# Tuning a nanobody against an Hpt domain-containing protein

The target is an Hpt domain-containing protein from Hypnocyclicus thermotrophus.

Target sequence: MVIIMTNEELKKIFLENNNKILNNLDKNNDNYRQAIHKLCSIAMCFDDDIVIDLSIEIAENKENKKLVKEKLDNLNNYIQINYKNY

Starting nanobody: QVQLVESGGGSVQAGGSLRLSCAASGTTSSIKNMGWFRQAPGKEREGVAALRTAIGSTYYADSVKGRFTVSLDNAKNTVYLQMNSLKPEDTALYYCAAGIGHMFDLLSPSSYDYWGQGTQVTVSA

Co-folded model of the target and the binder:
């Protein structure tokens, strides 16, 4: 049985996880690590190479908090522009 | 099925420049990563430069940073390696590689599914 998530639910979950990363940038805590761990798997649900590759770059650079913030802000903006009807 | 054909290799004196080309054909829309590797006699194949085709991000081995530039021409399905300030230690057989999966470490040979036959670069002192 495959559970089908609505497009609206997918976008909401992705943005909530991204905000969890942003809210924990300065803390280096379990919430940050868990959110980074989930990032790429949620991104793959979009089936969009740009979303997936940006997510991989964020995960690759998880220790560089300034870079993570920059790339996440760009990723969120990409979602807002290209997935507004989700 | 992806086919890769390298060209542009040759002999040059130290300090010179060469531009390698890698033309991709076949199911090129499936390609997520492109990379350049090299193998010198008696050494293991090593990653030189790579890019993610969807977002254009580039990656370089420390030994070539500032001297080599990888780029992609999507219209021609061709990746280039511009090699400037060449040194004798750059002498190697250079390979183009293509990957169809989203991968971390793009300078690792294991991230790639298809390989060209290679083009020789020889840099004389």
């Amino acid at each position: 049985m495959v559970i089908i998530m609505t497009n609206e639910e997918l976008k909401k979950i992705f943005l909530e996880n991204n905000n969890k990363i942003l809210n924990n940038l300065d803390k280096n805590n379990d919430n940050y690590r868990q959110a980074i761990h989930k990032l790429c798997s949620i991104a793959m649900c979009f089936d969009d190479d740009i979303v997936i590759d940006l997510s991989i770059e964020i995960a690759e650079n998880k220790e560089n908090k300034k870079l993570v913030k920059e790339k996440l802000d760009n990723l969120n903006n990409y979602i807002q522009i290209n997935y507004k009807n989700y | 099925q992806v086919q890769l054909v390298e060209s542009g290799g040759g002999s040059v004196q130290a300090g010179g420049s060469l531009r390698l080309s890698c033309a991709a054909s076949g199911t090129t829309s499936s390609i997520k990563n492109m990379g350049w590797f090299r193998q010198a006699p008696g050494k293991e194949r090593e990653g030189v430069a790579a890019l993610r085709t969807a977002i254009g991000s580039t990656y370089y081995a420390d030994s070539v940073k500032g001297r080599f530039t990888v780029s992609l021409d999507n219209a021609k399905n061709t990746v280039y390696l511009q090699m400037n300030s060449l040194k004798p230690e750059d002498t190697a057989l250079y390979y183009c590689a293509a990957g169809i999966g989203h991968m971390f470490d793009l300078l690792s040979p294991s991230s790639y599914d298809y390989w060209g036959q290679g083009t020789q670069v020889t840099v004389s002192a």

The site is a helical surface where the target's acidic Asp49, Asp53, Glu57 and Glu60 lie among nonpolar Ile50, Ile52, Leu54, Ile56 and Ala59. The binder meets it with three loops, CDR1, CDR2 and CDR3. Residues are numbered sequentially along each chain, not by an antibody scheme.

All structures and outcomes here come from computation, not from an assay. Each variant is compared with the template, the best design so far.

## 1. Lys32 to Ser

Changing Lys32 to Ser in CDR1 is predicted to be strongly unfavorable for binding. Lysine lies against target Asp49 and forms a salt bridge with it, whereas the short, neutral serine only grazes target Asp53. Losing the charge pair is the likely cost, and the template keeps lysine.

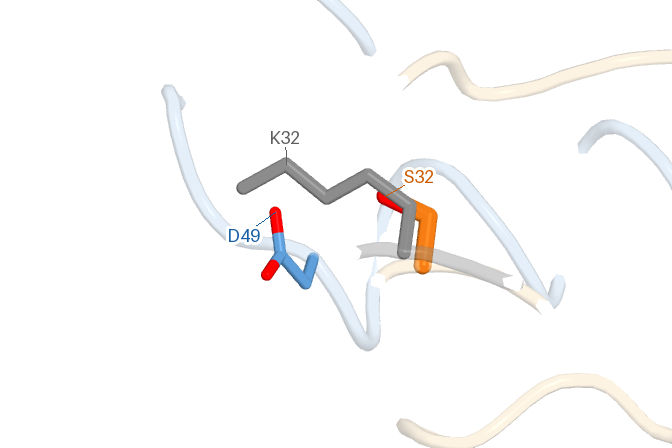
Binder Lys32 (gray) changes to Ser (orange), shown with target Asp49 (blue). Dashes in these pictures mark polar contacts in a single prediction; the text goes by what most predictions agree on, which may be fewer bonds.

## 2. Ala54 to Gly

For Ala54 to Gly in CDR2, the prediction is weakened binding relative to the template. Alanine rests against target Asp49 and Ile50. Glycine trades these contacts for a backbone hydrogen bond to target Asp53, which loses its salt bridge with binder Arg52. The methyl group may both fill space and steady the loop, and it is retained.

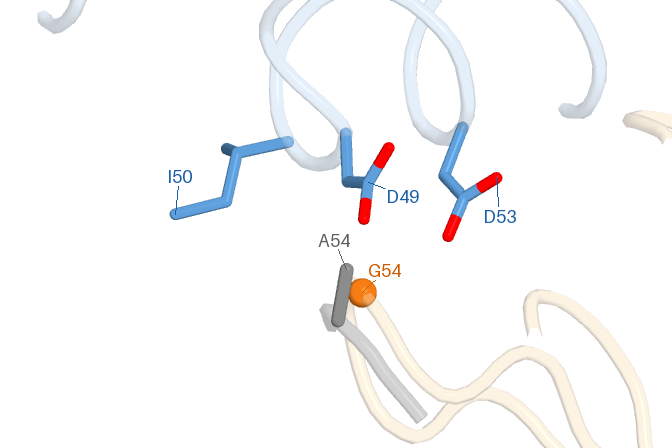
Ala54 to Gly, with target Asp49, Ile50 and Asp53.

## 3. Ala54 to Leu

Ala54 to Leu leaves the binder's modelled hold on the target far looser. No reliable pose emerges, so contacts cannot explain the result. Leucine may be too large for the space beside target Asp49 and Ile50. Alanine, which outperforms both a smaller and a larger residue, stays.

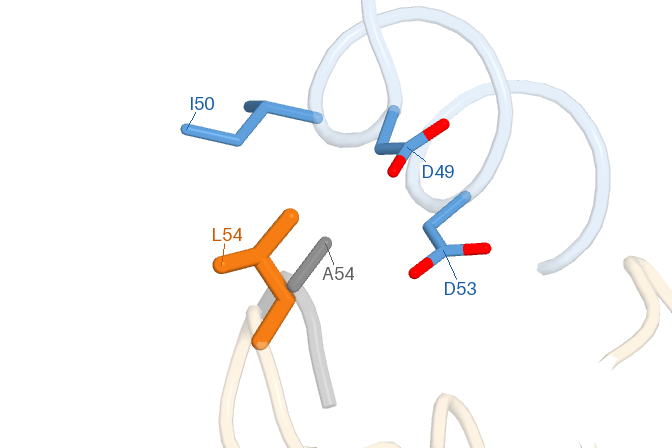
Ala54 to Leu, with target Asp49, Ile50 and Asp53.

## 4. Phe104 to Arg

With Phe104 changed to Arg in CDR3, the binder is expected to bind less tightly. The phenyl ring covers target Ile56, Ala59 and Glu60, while arginine touches only Glu60 and forms no salt bridge. Even on an acidic surface, positive charge apparently cannot replace this nonpolar packing. The change is dropped.

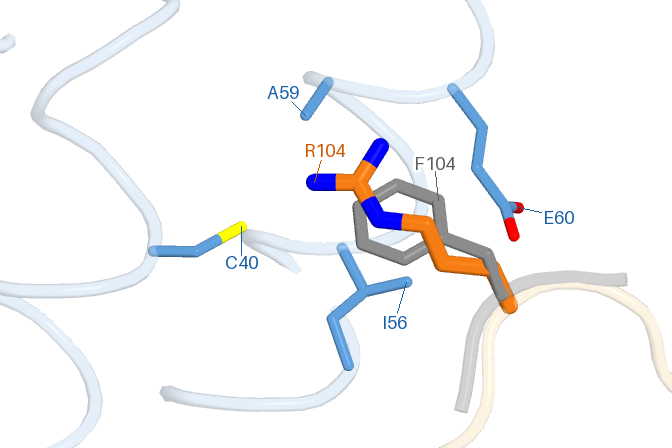
Phe104 to Arg, with target Cys40, Ile56, Ala59 and Glu60.

## 5. Ser57 to Asn

Ser57 to Asn in CDR2 is computed to be highly unfavorable for binding. The serine hydrogen-bonds to target Glu57, but asparagine merely leans on it. Nearby contacts also shift: binder Tyr59 moves its hydrogen bond from target Glu57 to Glu60, and binder Arg52 loses its salt bridge to target Asp53. The larger amide seems to fit this polar network poorly, so serine remains.

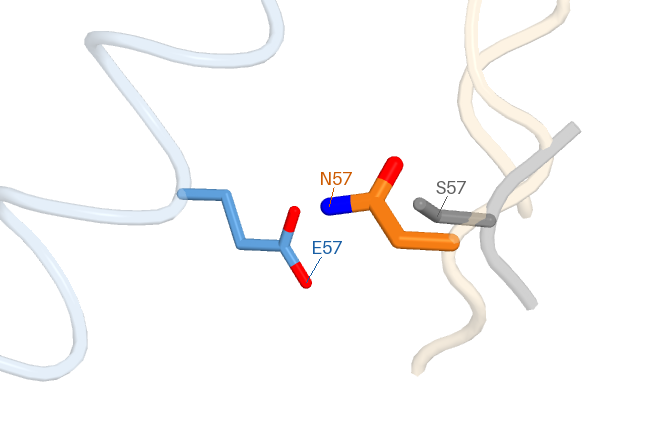
Ser57 to Asn, with target Glu57.

## 6. Ile55 to Trp

For Ile55 to Trp in CDR2, predicted binding is weaker than the template's. Isoleucine contacts target Ile50, Asp53, Leu54 and Glu57. Tryptophan keeps the first three, reaches target Asn74 and adds a backbone hydrogen bond to Asp53. However, it gives up Glu57, and the salt bridge from binder Arg52 to target Asp53 disappears. These losses plausibly outweigh the gains, and the change is not kept.

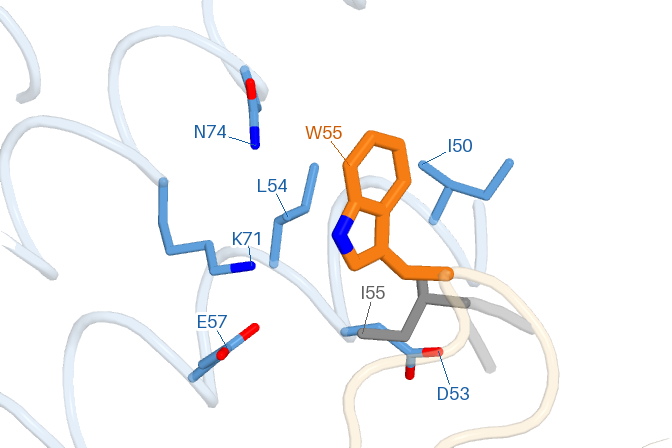
Ile55 to Trp, with target Ile50, Asp53, Leu54, Glu57, Lys71 and Asn74.

## 7. Ile55 to Asn

Ile55 to Asn leaves the predicted grip much looser than the template's. The binder cannot be placed with confidence, so the cause is uncertain. Asparagine lacks isoleucine's branch near the backbone, and its flat amide may sit poorly against target Asp53 and Leu54. The template is unchanged.

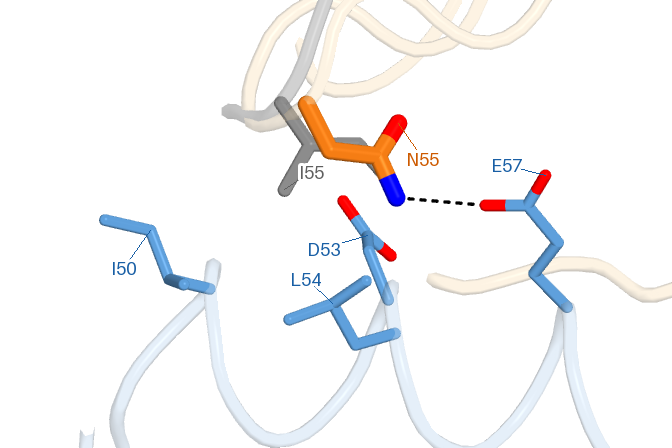
Ile55 to Asn, with target Ile50, Asp53, Leu54 and Glu57.

## 8. Phe104 to His

With Phe104 changed to His, the binder is expected to hold less tightly. Histidine preserves this CDR3 position's contacts with target Ile56 and Glu60 but misses Ala59, as arginine does. Together, the two variants suggest that the patch prefers a large nonpolar ring. Phenylalanine stays.

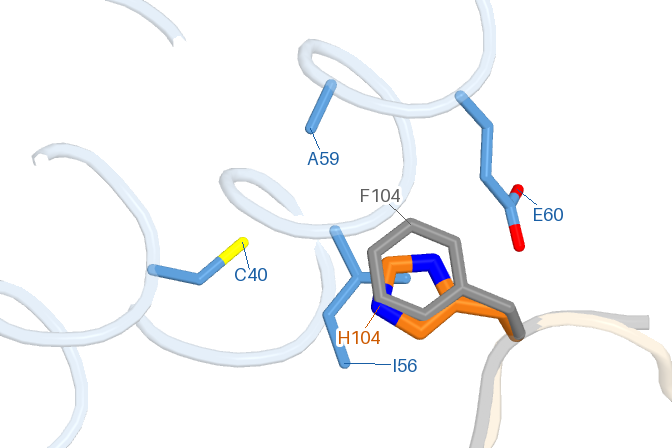
Phe104 to His, with target Cys40, Ile56, Ala59 and Glu60.

## 9. Ile55 to Val

Ile55 to Val is predicted to be unfavorable for binding. Valine, one carbon smaller, still meets target Ile50, Asp53 and Leu54 but no longer touches Glu57. Tryptophan loses the same contact, which suggests that engaging target Glu57 matters at this position. Valine is not adopted.

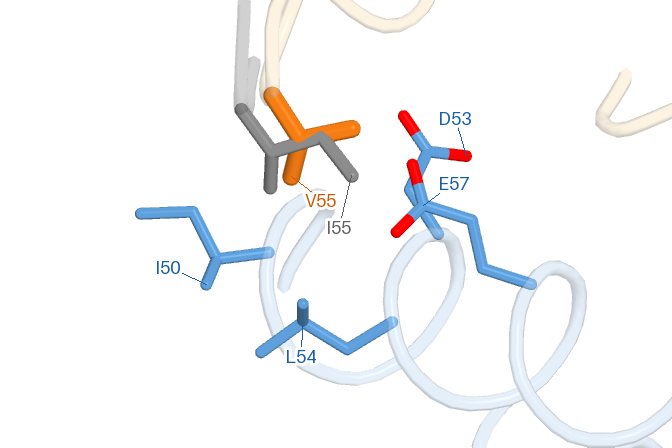
Ile55 to Val, with target Ile50, Asp53, Leu54 and Glu57.

## 10. Ser57 to Tyr

For Ser57 to Tyr, the computed result is greatly weakened binding. Tyrosine lies against target Glu57 without serine's hydrogen bond, and binder Ile55 loses its own contact with that glutamate. Tyrosine also has a hydroxyl, but its ring probably carries the group too far out to serve. The template keeps serine.

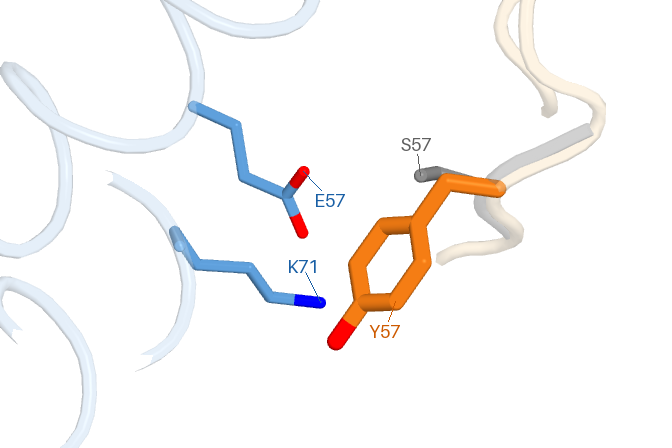
Ser57 to Tyr, with target Glu57 and Lys71.

## 11. Arg52 to Lys

Arg52 to Lys in CDR2 loosens the modelled hold on the target. Arginine forms salt bridges with both target Asp53 and Glu60. Lysine still touches Asp53 but pairs only with Glu60. Since the charge is the same, the likely difference is that arginine's broad guanidinium group spans carboxylates more readily than a single amino group. Arginine is retained.

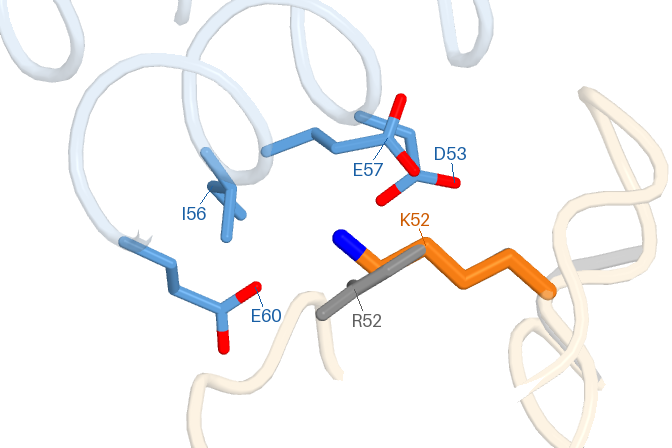
Arg52 to Lys, with target Asp53, Ile56, Glu57 and Glu60.

## 12. His102 to Val

With His102 changed to Val in CDR3, the binder is expected to bind less tightly. Histidine hydrogen-bonds to target Asp49 and nestles against Asp49, Ile52 and Ile56, whereas valine keeps only Ile52. CDR2 contacts rearrange too, with binder Ser57 losing its hydrogen bond and Arg52 one salt bridge. The imidazole appears to supply both reach and polarity, and it stays.

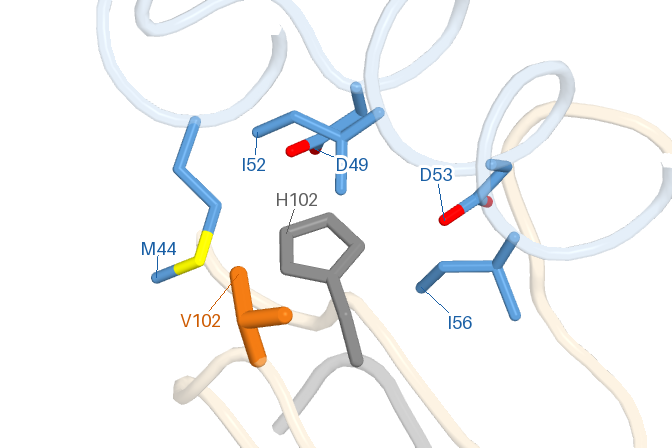
His102 to Val, with target Met44, Asp49, Ile52, Asp53 and Ile56.

## 13. Ile55 to Thr

Ile55 to Thr is predicted to be favorable for binding. Threonine gives up target Ile50 but stays against Asp53, Leu54 and Glu57, and adds a hydrogen bond to Glu57. Binder Arg52 also settles against that glutamate, while binder Tyr59 moves to target Glu60. In CDR3, His102 loses contact with target Ile56, and Phe104 with target Glu60.

Valine is the useful comparison. It has nearly the same shape and produces the same switch of the Tyr59 hydrogen bond, yet it weakens predicted binding. The hydroxyl is therefore the likely source of the gain. This variant becomes the template.

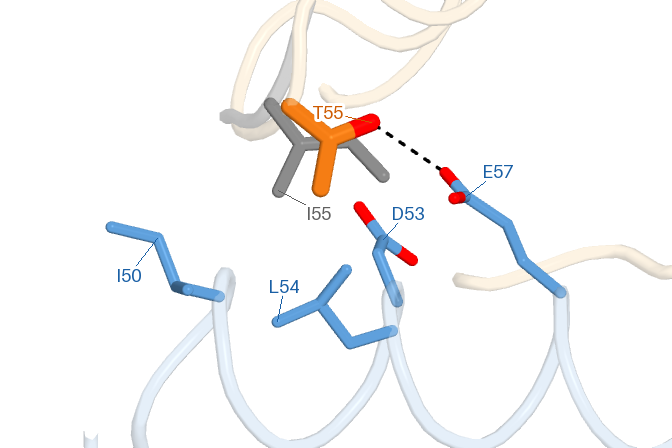
Ile55 to Thr, with target Ile50, Asp53, Leu54 and Glu57.

## 14. Asp105 to Gly

For Asp105 to Gly in CDR3, the prediction is improved binding relative to the Thr55 template. Aspartate makes no lasting contact with the target. Glycine forms a backbone hydrogen bond to target Glu60, and binder Phe104 regains its contact with that residue. Removing a negative charge near an acidic surface may ease repulsion, and glycine's flexibility may help the backbone approach, though this variant cannot separate the two effects. Gly105 joins Thr55 in the template.

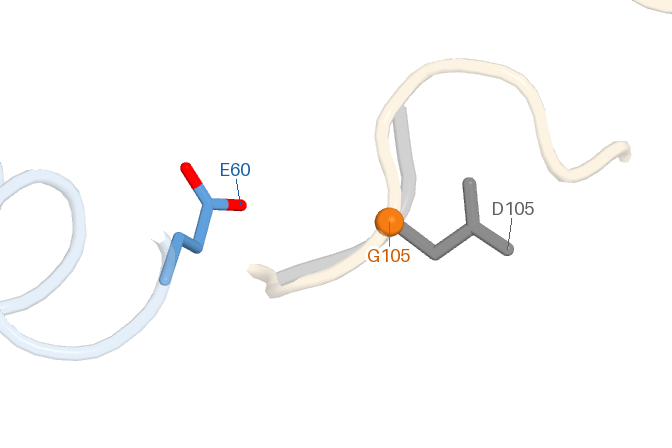
Asp105 to Gly, with target Glu60.

## 15. Arg52 to Leu

Arg52 to Leu leaves the computed hold far looser. In the current template, this arginine forms salt bridges with target Asp53, Glu57 and Glu60. The variant yields no dependable structure to inspect, but leucine cannot form any of those charge pairs, which is a reasonable explanation. Arginine stays.

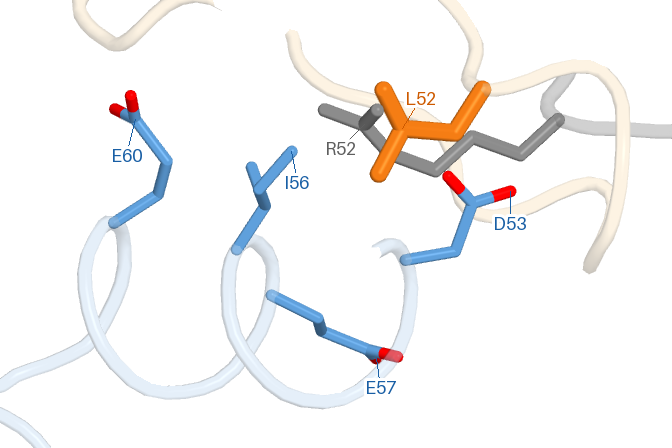
Arg52 to Leu, with target Asp53, Ile56, Glu57 and Glu60.

## 16. Tyr59 to Asp

With Tyr59 changed to Asp in CDR2, the binder is expected to bind less tightly. Tyrosine rests on target Glu60 and hydrogen-bonds to it, while aspartate finds no stable partner. Binder Ser57 also loses its hydrogen bond to target Glu57. A short, negative side chain probably both falls short of these glutamates and repels them. The change is dropped.

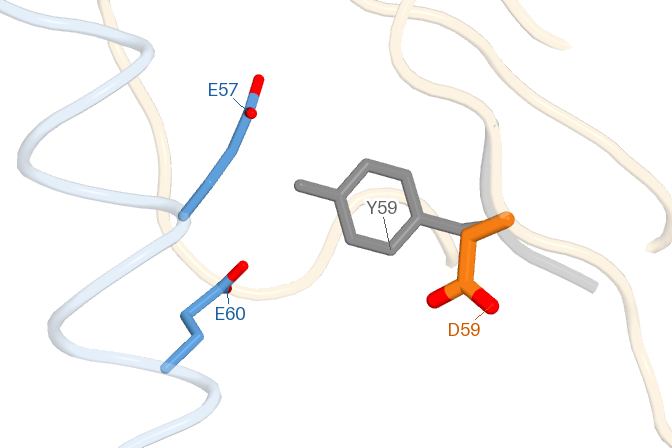
Tyr59 to Asp, with target Glu57 and Glu60.

## The resulting design

The best design carries Ile55 to Thr and Asp105 to Gly. It is predicted to bind better than the starting nanobody, with moderate confidence in the modelled interface.

Final sequence: QVQLVESGGGSVQAGGSLRLSCAASGTTSSIKNMGWFRQAPGKEREGVAALRTATGSTYYADSVKGRFTVSLDNAKNTVYLQMNSLKPEDTALYYCAAGIGHMFGLLSPSSYDYWGQGTQVTVSA

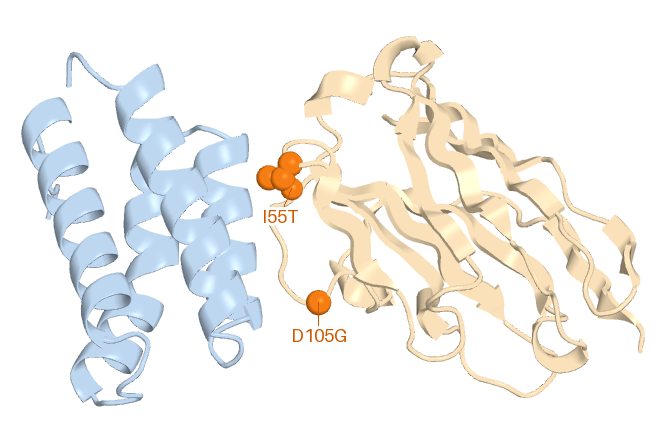
The final complex, with the target pale blue, the binder pale orange and the changed residues, Thr55 and Gly105, as orange spheres.

## What this target wants from a binder

The predictions favor well-placed partners for the target's row of carboxylates. Positive charge belongs at binder Lys32, facing target Asp49, and at binder Arg52, spanning target Asp53, Glu57 and Glu60. Small hydroxyl side chains at binder Thr55 and Ser57 suit target Glu57, while binder Tyr59 and the Gly105 backbone hydrogen-bond to target Glu60.

For packing, they favor a small alanine at binder position 54, a polar ring at His102 beside target Asp49 and Ile52, and a nonpolar ring at Phe104 over target Ile56 and Ala59.

In the binder, they disfavor removing either positive charge, shortening Arg52 to lysine, adding bulk at 54, 55 or 57, and placing aspartate at 59 or 105. Polarity alone is not enough: asparagine fares poorly at both 55 and 57, so a hydrogen-bonding side chain apparently needs a matching length and shape as well.